# Editing an antibody against a bacterial DapH/DapD/GlmU-related protein

The target is a bacterial DapH/DapD/GlmU-related protein, possibly a single domain of it: SLMGGCYAHPIVIEDNVWVGAGVHIMGGVTVGRNSVIGAGSVVTKSIPENVIAAGVPCKVIREITDEDKTGFLP

The starting binder is an antibody Fv: VH: EVQLVQSGAEVKKPGESLKISCQSSGYDFTKSFVGWVRQMPGKGLEWMGIIFPLDSVIRYSPSFQGQVTISADKSISTAYLQWSSLKASDTAMYYCVRLDTSSDSDYFDYWGQGTLVTVSS VL: AIQLTQSPSSLSASVGDRVTITCRASQGIYDYVAWYQQKPGKAPKLLIYDADKLESGVPSRFSGSGSGTDFTLTISSLQPEDFATYYCQQWSVDGYTFGGGTKVEIK

The site spans target strands and loops. It offers nonpolar surface at Met26, Val42, Val56 and Pro57, polar groups at His24 and Thr44, and positive charges at Lys45 and Lys59.

Binder residues are labelled heavy or light, and numbering is sequential along each chain. All structures and outcomes here are computed predictions, untested by experiment.

## Heavy valine 57 to tryptophan, light tyrosine 96 to methionine

What do these edits do to binding?

Prediction: They impair it.

Heavy Val57 rests against target Val42 and Val56, while light Tyr96 grazes target Pro57. The mutant cannot be placed reliably on the target. Tryptophan may be too bulky, but neither edit is isolated. The parent sequence, our running best, stays unchanged.

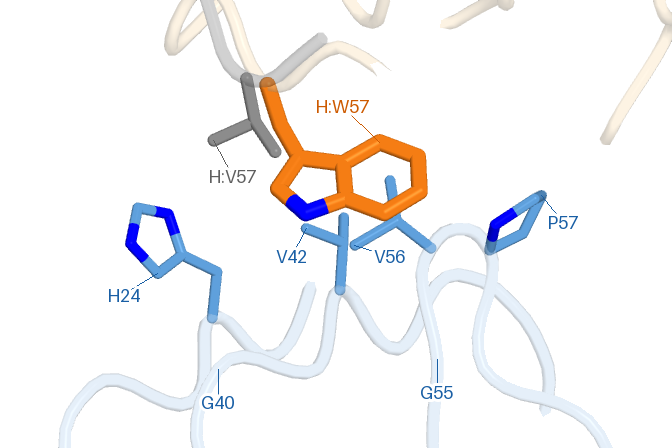
Heavy valine 57 (gray) to tryptophan (orange), overlaid on the earlier pose, with target residues including Val42 and Val56 in blue. Each close-up shows one of several predicted models, with close polar atoms joined by dashes; the description keeps to bonds found in a majority of the models.

## Heavy isoleucine 50 to leucine

Does this edit improve binding?

Prediction: No, it is roughly neutral.

Both side chains lie against target Pro57, as might be expected of similarly sized hydrocarbons. Isoleucine stays.

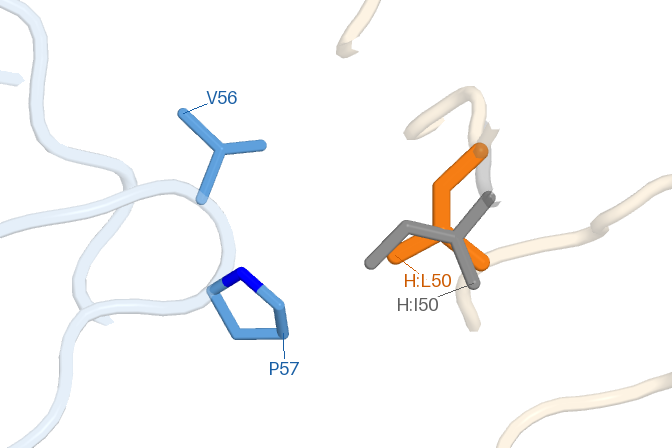
Heavy isoleucine 50 to leucine, beside target Val56 and Pro57.

## Heavy aspartate 106 to alanine

True or false: this edit strengthens binding?

Prediction: True, binding improves greatly.

Heavy Asp106, in CDR-H3, forms a salt bridge with target Lys59. Alanine instead nestles against that lysine, and light Tyr32 joins it. Heavy Phe33 gains target Thr44, and heavy Val57 trades target Val56 for His24. Hydrogen bonds from heavy Arg59 and Ser103 disappear.

Lysine has a long hydrocarbon stem, and a small nonpolar neighbor may let the loops settle around it better. This mutant becomes the parent sequence.

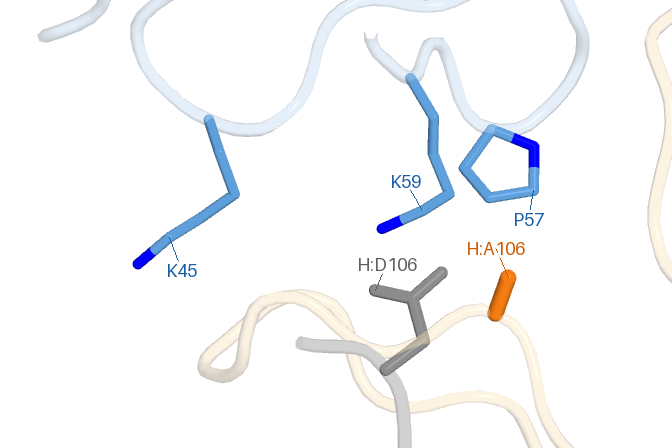
Heavy aspartate 106 to alanine, with target Lys45, Pro57 and Lys59.

## Heavy phenylalanine 52 to leucine, light tyrosine 30 to threonine

How does this pair affect binding?

Prediction: It leaves binding about the same.

Heavy Leu52 keeps target Met26 but loses Val42 and Thr44. Light Thr30 gives up tyrosine's packing and hydrogen bond with target Ile61. New links may compensate: heavy Asp104 forms a salt bridge with target Lys45, and light Trp91 hydrogen-bonds to the backbone of target Val56. Neither edit is kept.

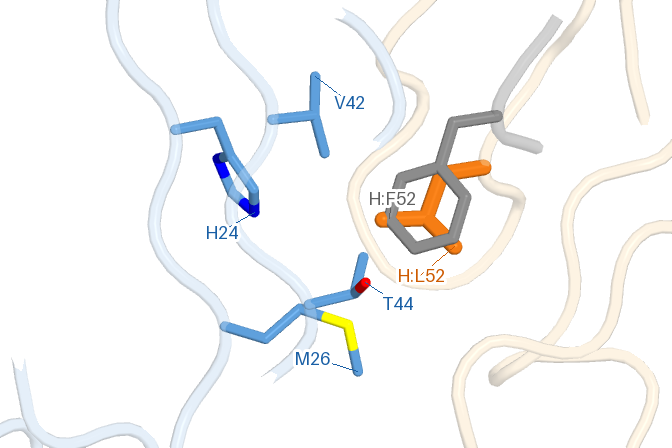
Heavy phenylalanine 52 to leucine, near target Met26, Val42 and Thr44.

## Heavy isoleucine 50 to valine

Does valine here improve binding?

Prediction: No, it makes binding worse.

Either residue only brushes target Val56, but heavy Phe52 loses contact with target Val42. The shorter side chain may support its neighbors less well, so the effect could be indirect. Isoleucine remains.

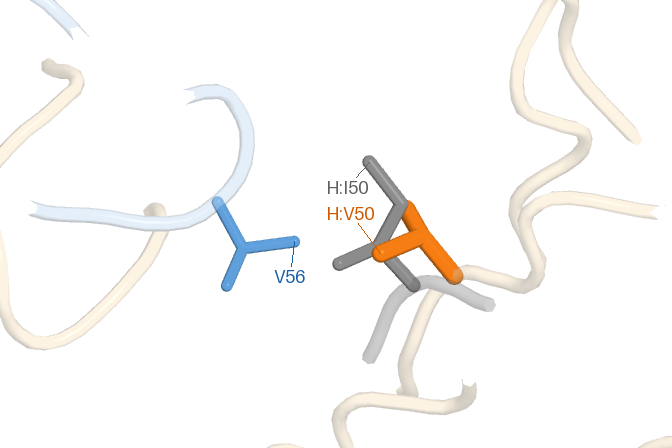
Heavy isoleucine 50 to valine, near target Val56.

## Heavy serine 103 to glycine

True or false: this mutant binds more strongly?

Prediction: False; binding weakens.

Both residues skim target Lys45, so the contacts offer no explanation. Glycine may make CDR-H3 too flexible. The edit is dropped.

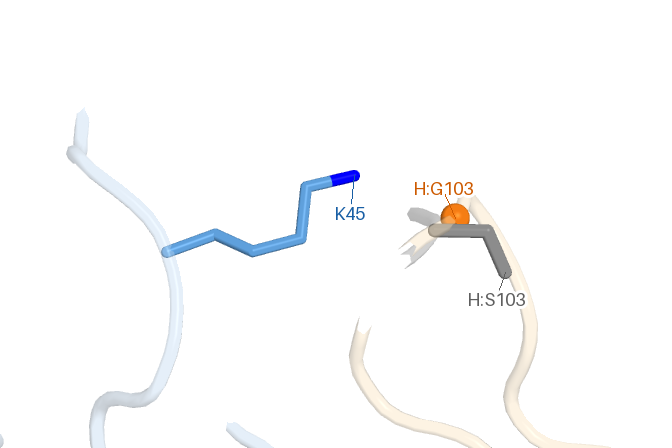
Heavy serine 103 to glycine, beside target Lys45.

## Heavy aspartate 104 to serine, light tyrosine 32 to glutamine

What happens to binding with these edits?

Prediction: It is severely impaired.

In the parent sequence, heavy Asp104 forms a salt bridge with target Lys59. Light Tyr32 lies along that lysine and hydrogen-bonds to the backbone of target Val60. The mutant has no dependable docked structure. Losing the charge, the ring or both could be responsible, and both edits are discarded.

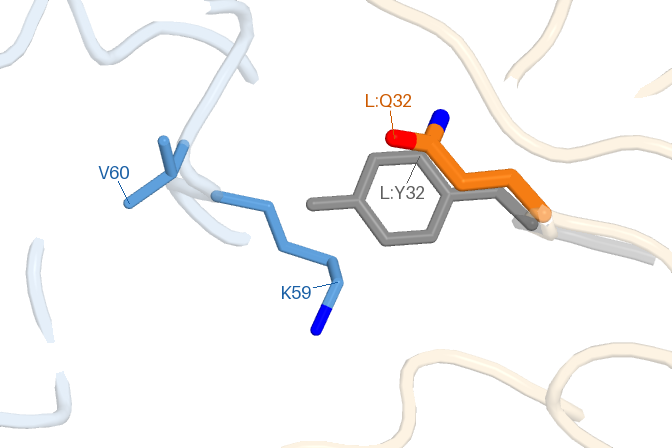
Light tyrosine 32 to glutamine, overlaid on the earlier pose, with target Lys59 and Val60.

## Heavy threonine 101 to alanine

Does this edit improve binding?

Prediction: Yes.

Alanine preserves threonine's contact with target Thr44 and adds a hydrogen bond to it through its own backbone. Heavy Asp104 also gains a salt bridge with target Lys45. The smaller side chain plausibly lets the loop approach more closely. The edit joins the parent sequence.

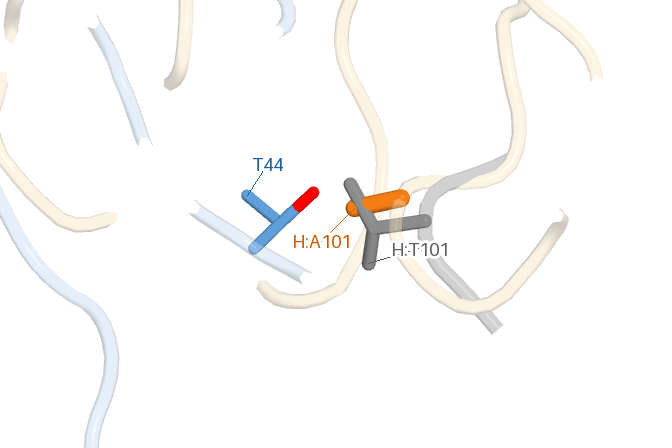
Heavy threonine 101 to alanine, beside target Thr44.

## Heavy phenylalanine 33 to lysine

True or false: lysine here strengthens binding?

Prediction: False; binding gets far weaker.

Heavy Phe33 covers target Val42, Thr44, Val56 and Pro57. With lysine, no convincing arrangement of the complex emerges, probably because a flexible, charged chain suits this largely nonpolar patch poorly. Phenylalanine stays.

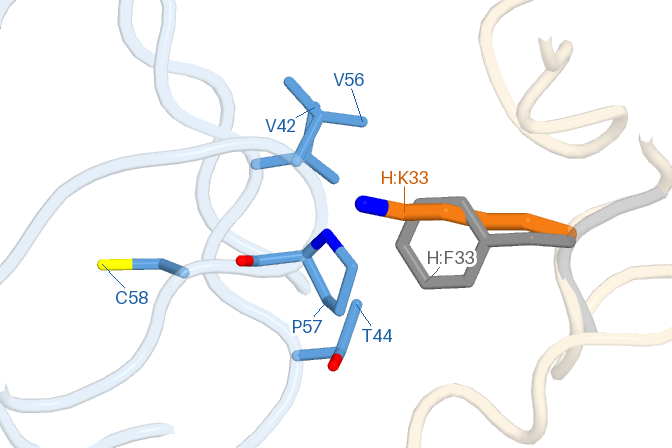
Heavy phenylalanine 33 to lysine, overlaid on the earlier pose, near target Val42, Thr44, Val56 and Pro57.

## Heavy serine 102 to glutamine, light isoleucine 29 to threonine

What does this pair do to binding?

Prediction: It enhances binding.

The backbone of heavy residue 102 hydrogen-bonds to target Lys45 before and after, while light residue 29 has no consistent contact in either form. The contacts do not explain the gain, and neither edit can be credited alone. Both carry forward.

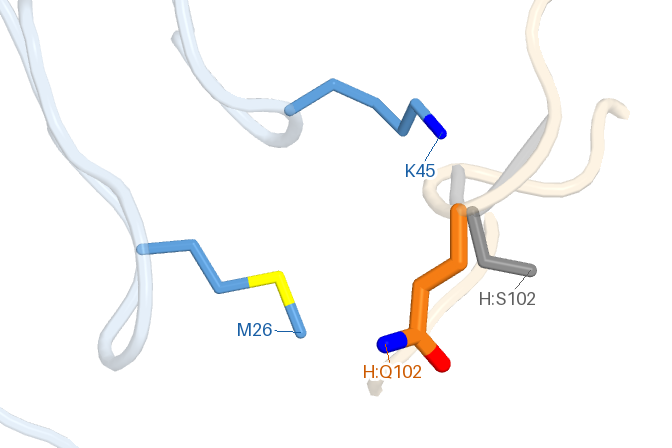
Heavy serine 102 to glutamine, with target Met26 and Lys45.

## Heavy aspartate 55 to isoleucine, heavy tyrosine 107 to aspartate

Do these edits improve binding?

Prediction: No, they are roughly neutral.

Heavy Ile55 retains aspartate's contact with target His24 and adds Met26. Heavy Phe52 also reaches that methionine as heavy Lys31 lets go, suggesting an even trade. Heavy residue 107 stays off the interface. Neither edit is kept.

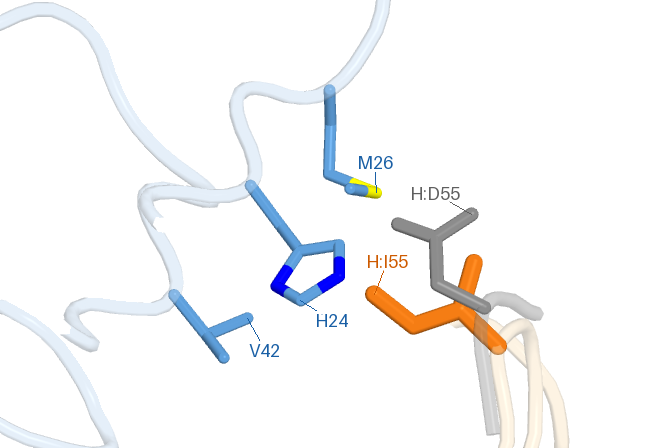
Heavy aspartate 55 to isoleucine, near target His24, Met26 and Val42.

## Heavy tyrosine 107 to aspartate

True or false: this edit alone strengthens binding?

Prediction: False; binding is essentially unchanged.

Neither side chain steadily engages the target. A backbone hydrogen bond to target Lys59 passes from heavy Asp104 to heavy Ser105, apparently without net benefit. The parent sequence stands.

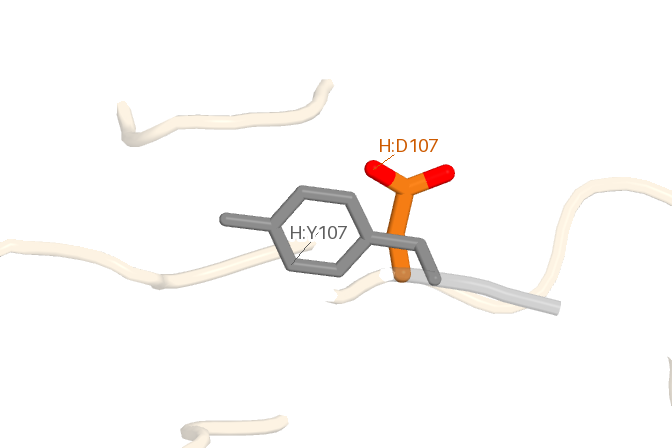
Heavy tyrosine 107 to aspartate, with no target residue near enough to show.

## Light tyrosine 96 to phenylalanine

How does removing this hydroxyl affect binding?

Prediction: Binding stays about the same.

Tyrosine grazes target Val56 and Pro57, whereas phenylalanine sits more fully against the proline. The hydroxyl seems dispensable, but the edit is not adopted.

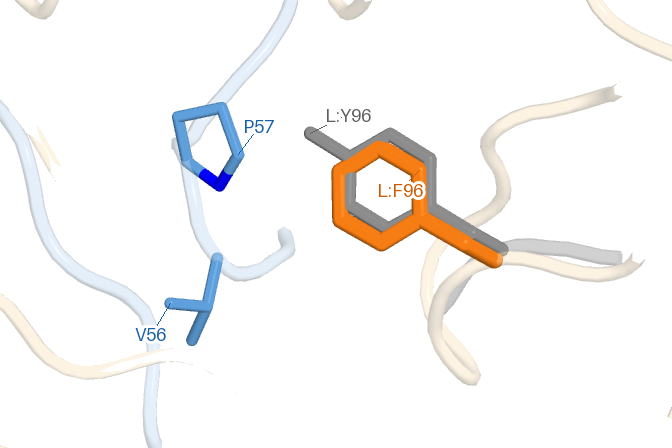
Light tyrosine 96 to phenylalanine, beside target Val56 and Pro57.

## Heavy aspartate 55 to isoleucine, light serine 92 to aspartate

Does this combination improve binding?

Prediction: No, it makes little difference.

Heavy Ile55 meets target His24 just as aspartate does, and target Met26 again swaps heavy Lys31 for heavy Phe52. Light residue 92 makes no lasting contact either way. Both edits are set aside.

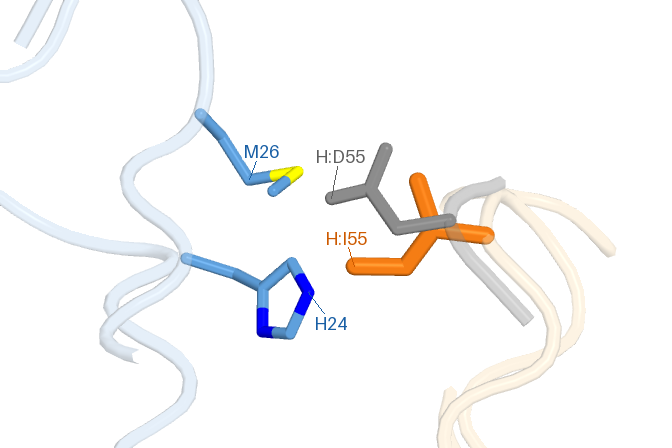
Heavy aspartate 55 to isoleucine, with target His24 and Met26.

## Heavy alanine 101 to glutamine

True or false: glutamine here strengthens binding?

Prediction: False; binding gets weaker.

Glutamine still touches target Thr44 but loses the backbone hydrogen bond, and heavy Ala106 parts from target Lys59. As with threonine, extra bulk may hold the loop away. Alanine stays.

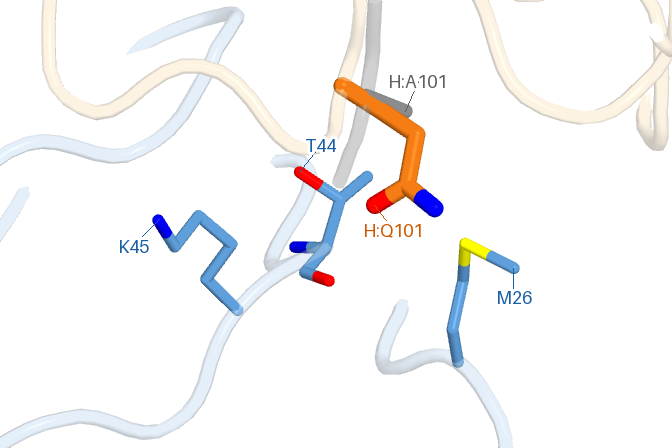
Heavy alanine 101 to glutamine, near target Met26, Thr44 and Lys45.

## Heavy serine 32 to alanine

What does this edit do to binding?

Prediction: It leaves binding essentially unchanged.

Neither residue holds a contact with the target. Heavy Asp55 gains a hydrogen bond to target His24, with no evident payoff. Serine is retained.

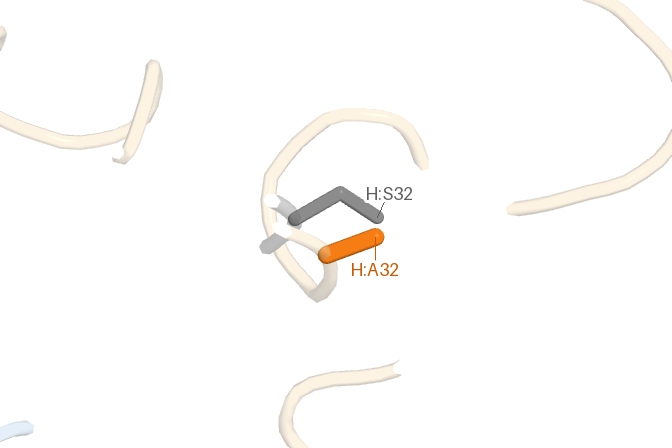
Heavy serine 32 to alanine, with no target residue in drawing range.

## The resulting design

The best design overall is: VH: EVQLVQSGAEVKKPGESLKISCQSSGYDFTKSFVGWVRQMPGKGLEWMGIIFPLDSVIRYSPSFQGQVTISADKSISTAYLQWSSLKASDTAMYYCVRLDAQSDSAYFDYWGQGTLVTVSS VL: AIQLTQSPSSLSASVGDRVTITCRASQGTYDYVAWYQQKPGKAPKLLIYDADKLESGVPSRFSGSGSGTDFTLTISSLQPEDFATYYCQQWSVDGYTFGGGTKVEIK

It carries heavy threonine 101 to alanine, heavy serine 102 to glutamine, heavy aspartate 106 to alanine and light isoleucine 29 to threonine. It is predicted to bind far better than the start, with moderate confidence in the modelled interface.

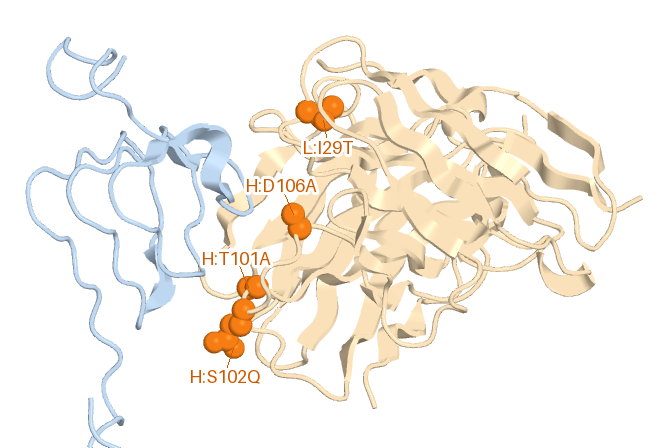
The final complex, with the target pale blue, the binder pale orange and changed side chains as orange spheres.

## What this target wants from a binder

The predictions favor small side chains at heavy 101 and 106, with alanines facing target Thr44 and Lys59. CDR-H3 supplies hydrogen bonds through its backbone, while heavy Asp104 pairs with target Lys45. A salt bridge is not always worth keeping, as heavy 106 shows.

They also favor keeping aromatic heavy Phe33 over target Val42, Val56 and Pro57. Light Tyr32 and Trp91 flank target Lys59, though the tyrosine is edited only in a pair and the tryptophan never. Heavy 50 appears to need the bulk of isoleucine or leucine, while heavy 32, 55 and 107 tolerate the replacements tried.

The edits to avoid, on these predictions, are lysine at heavy 33, valine at heavy 50, glutamine at heavy 101 and glycine at heavy 103. The same goes for combining heavy Trp57 with light Met96, or heavy Ser104 with light Gln32.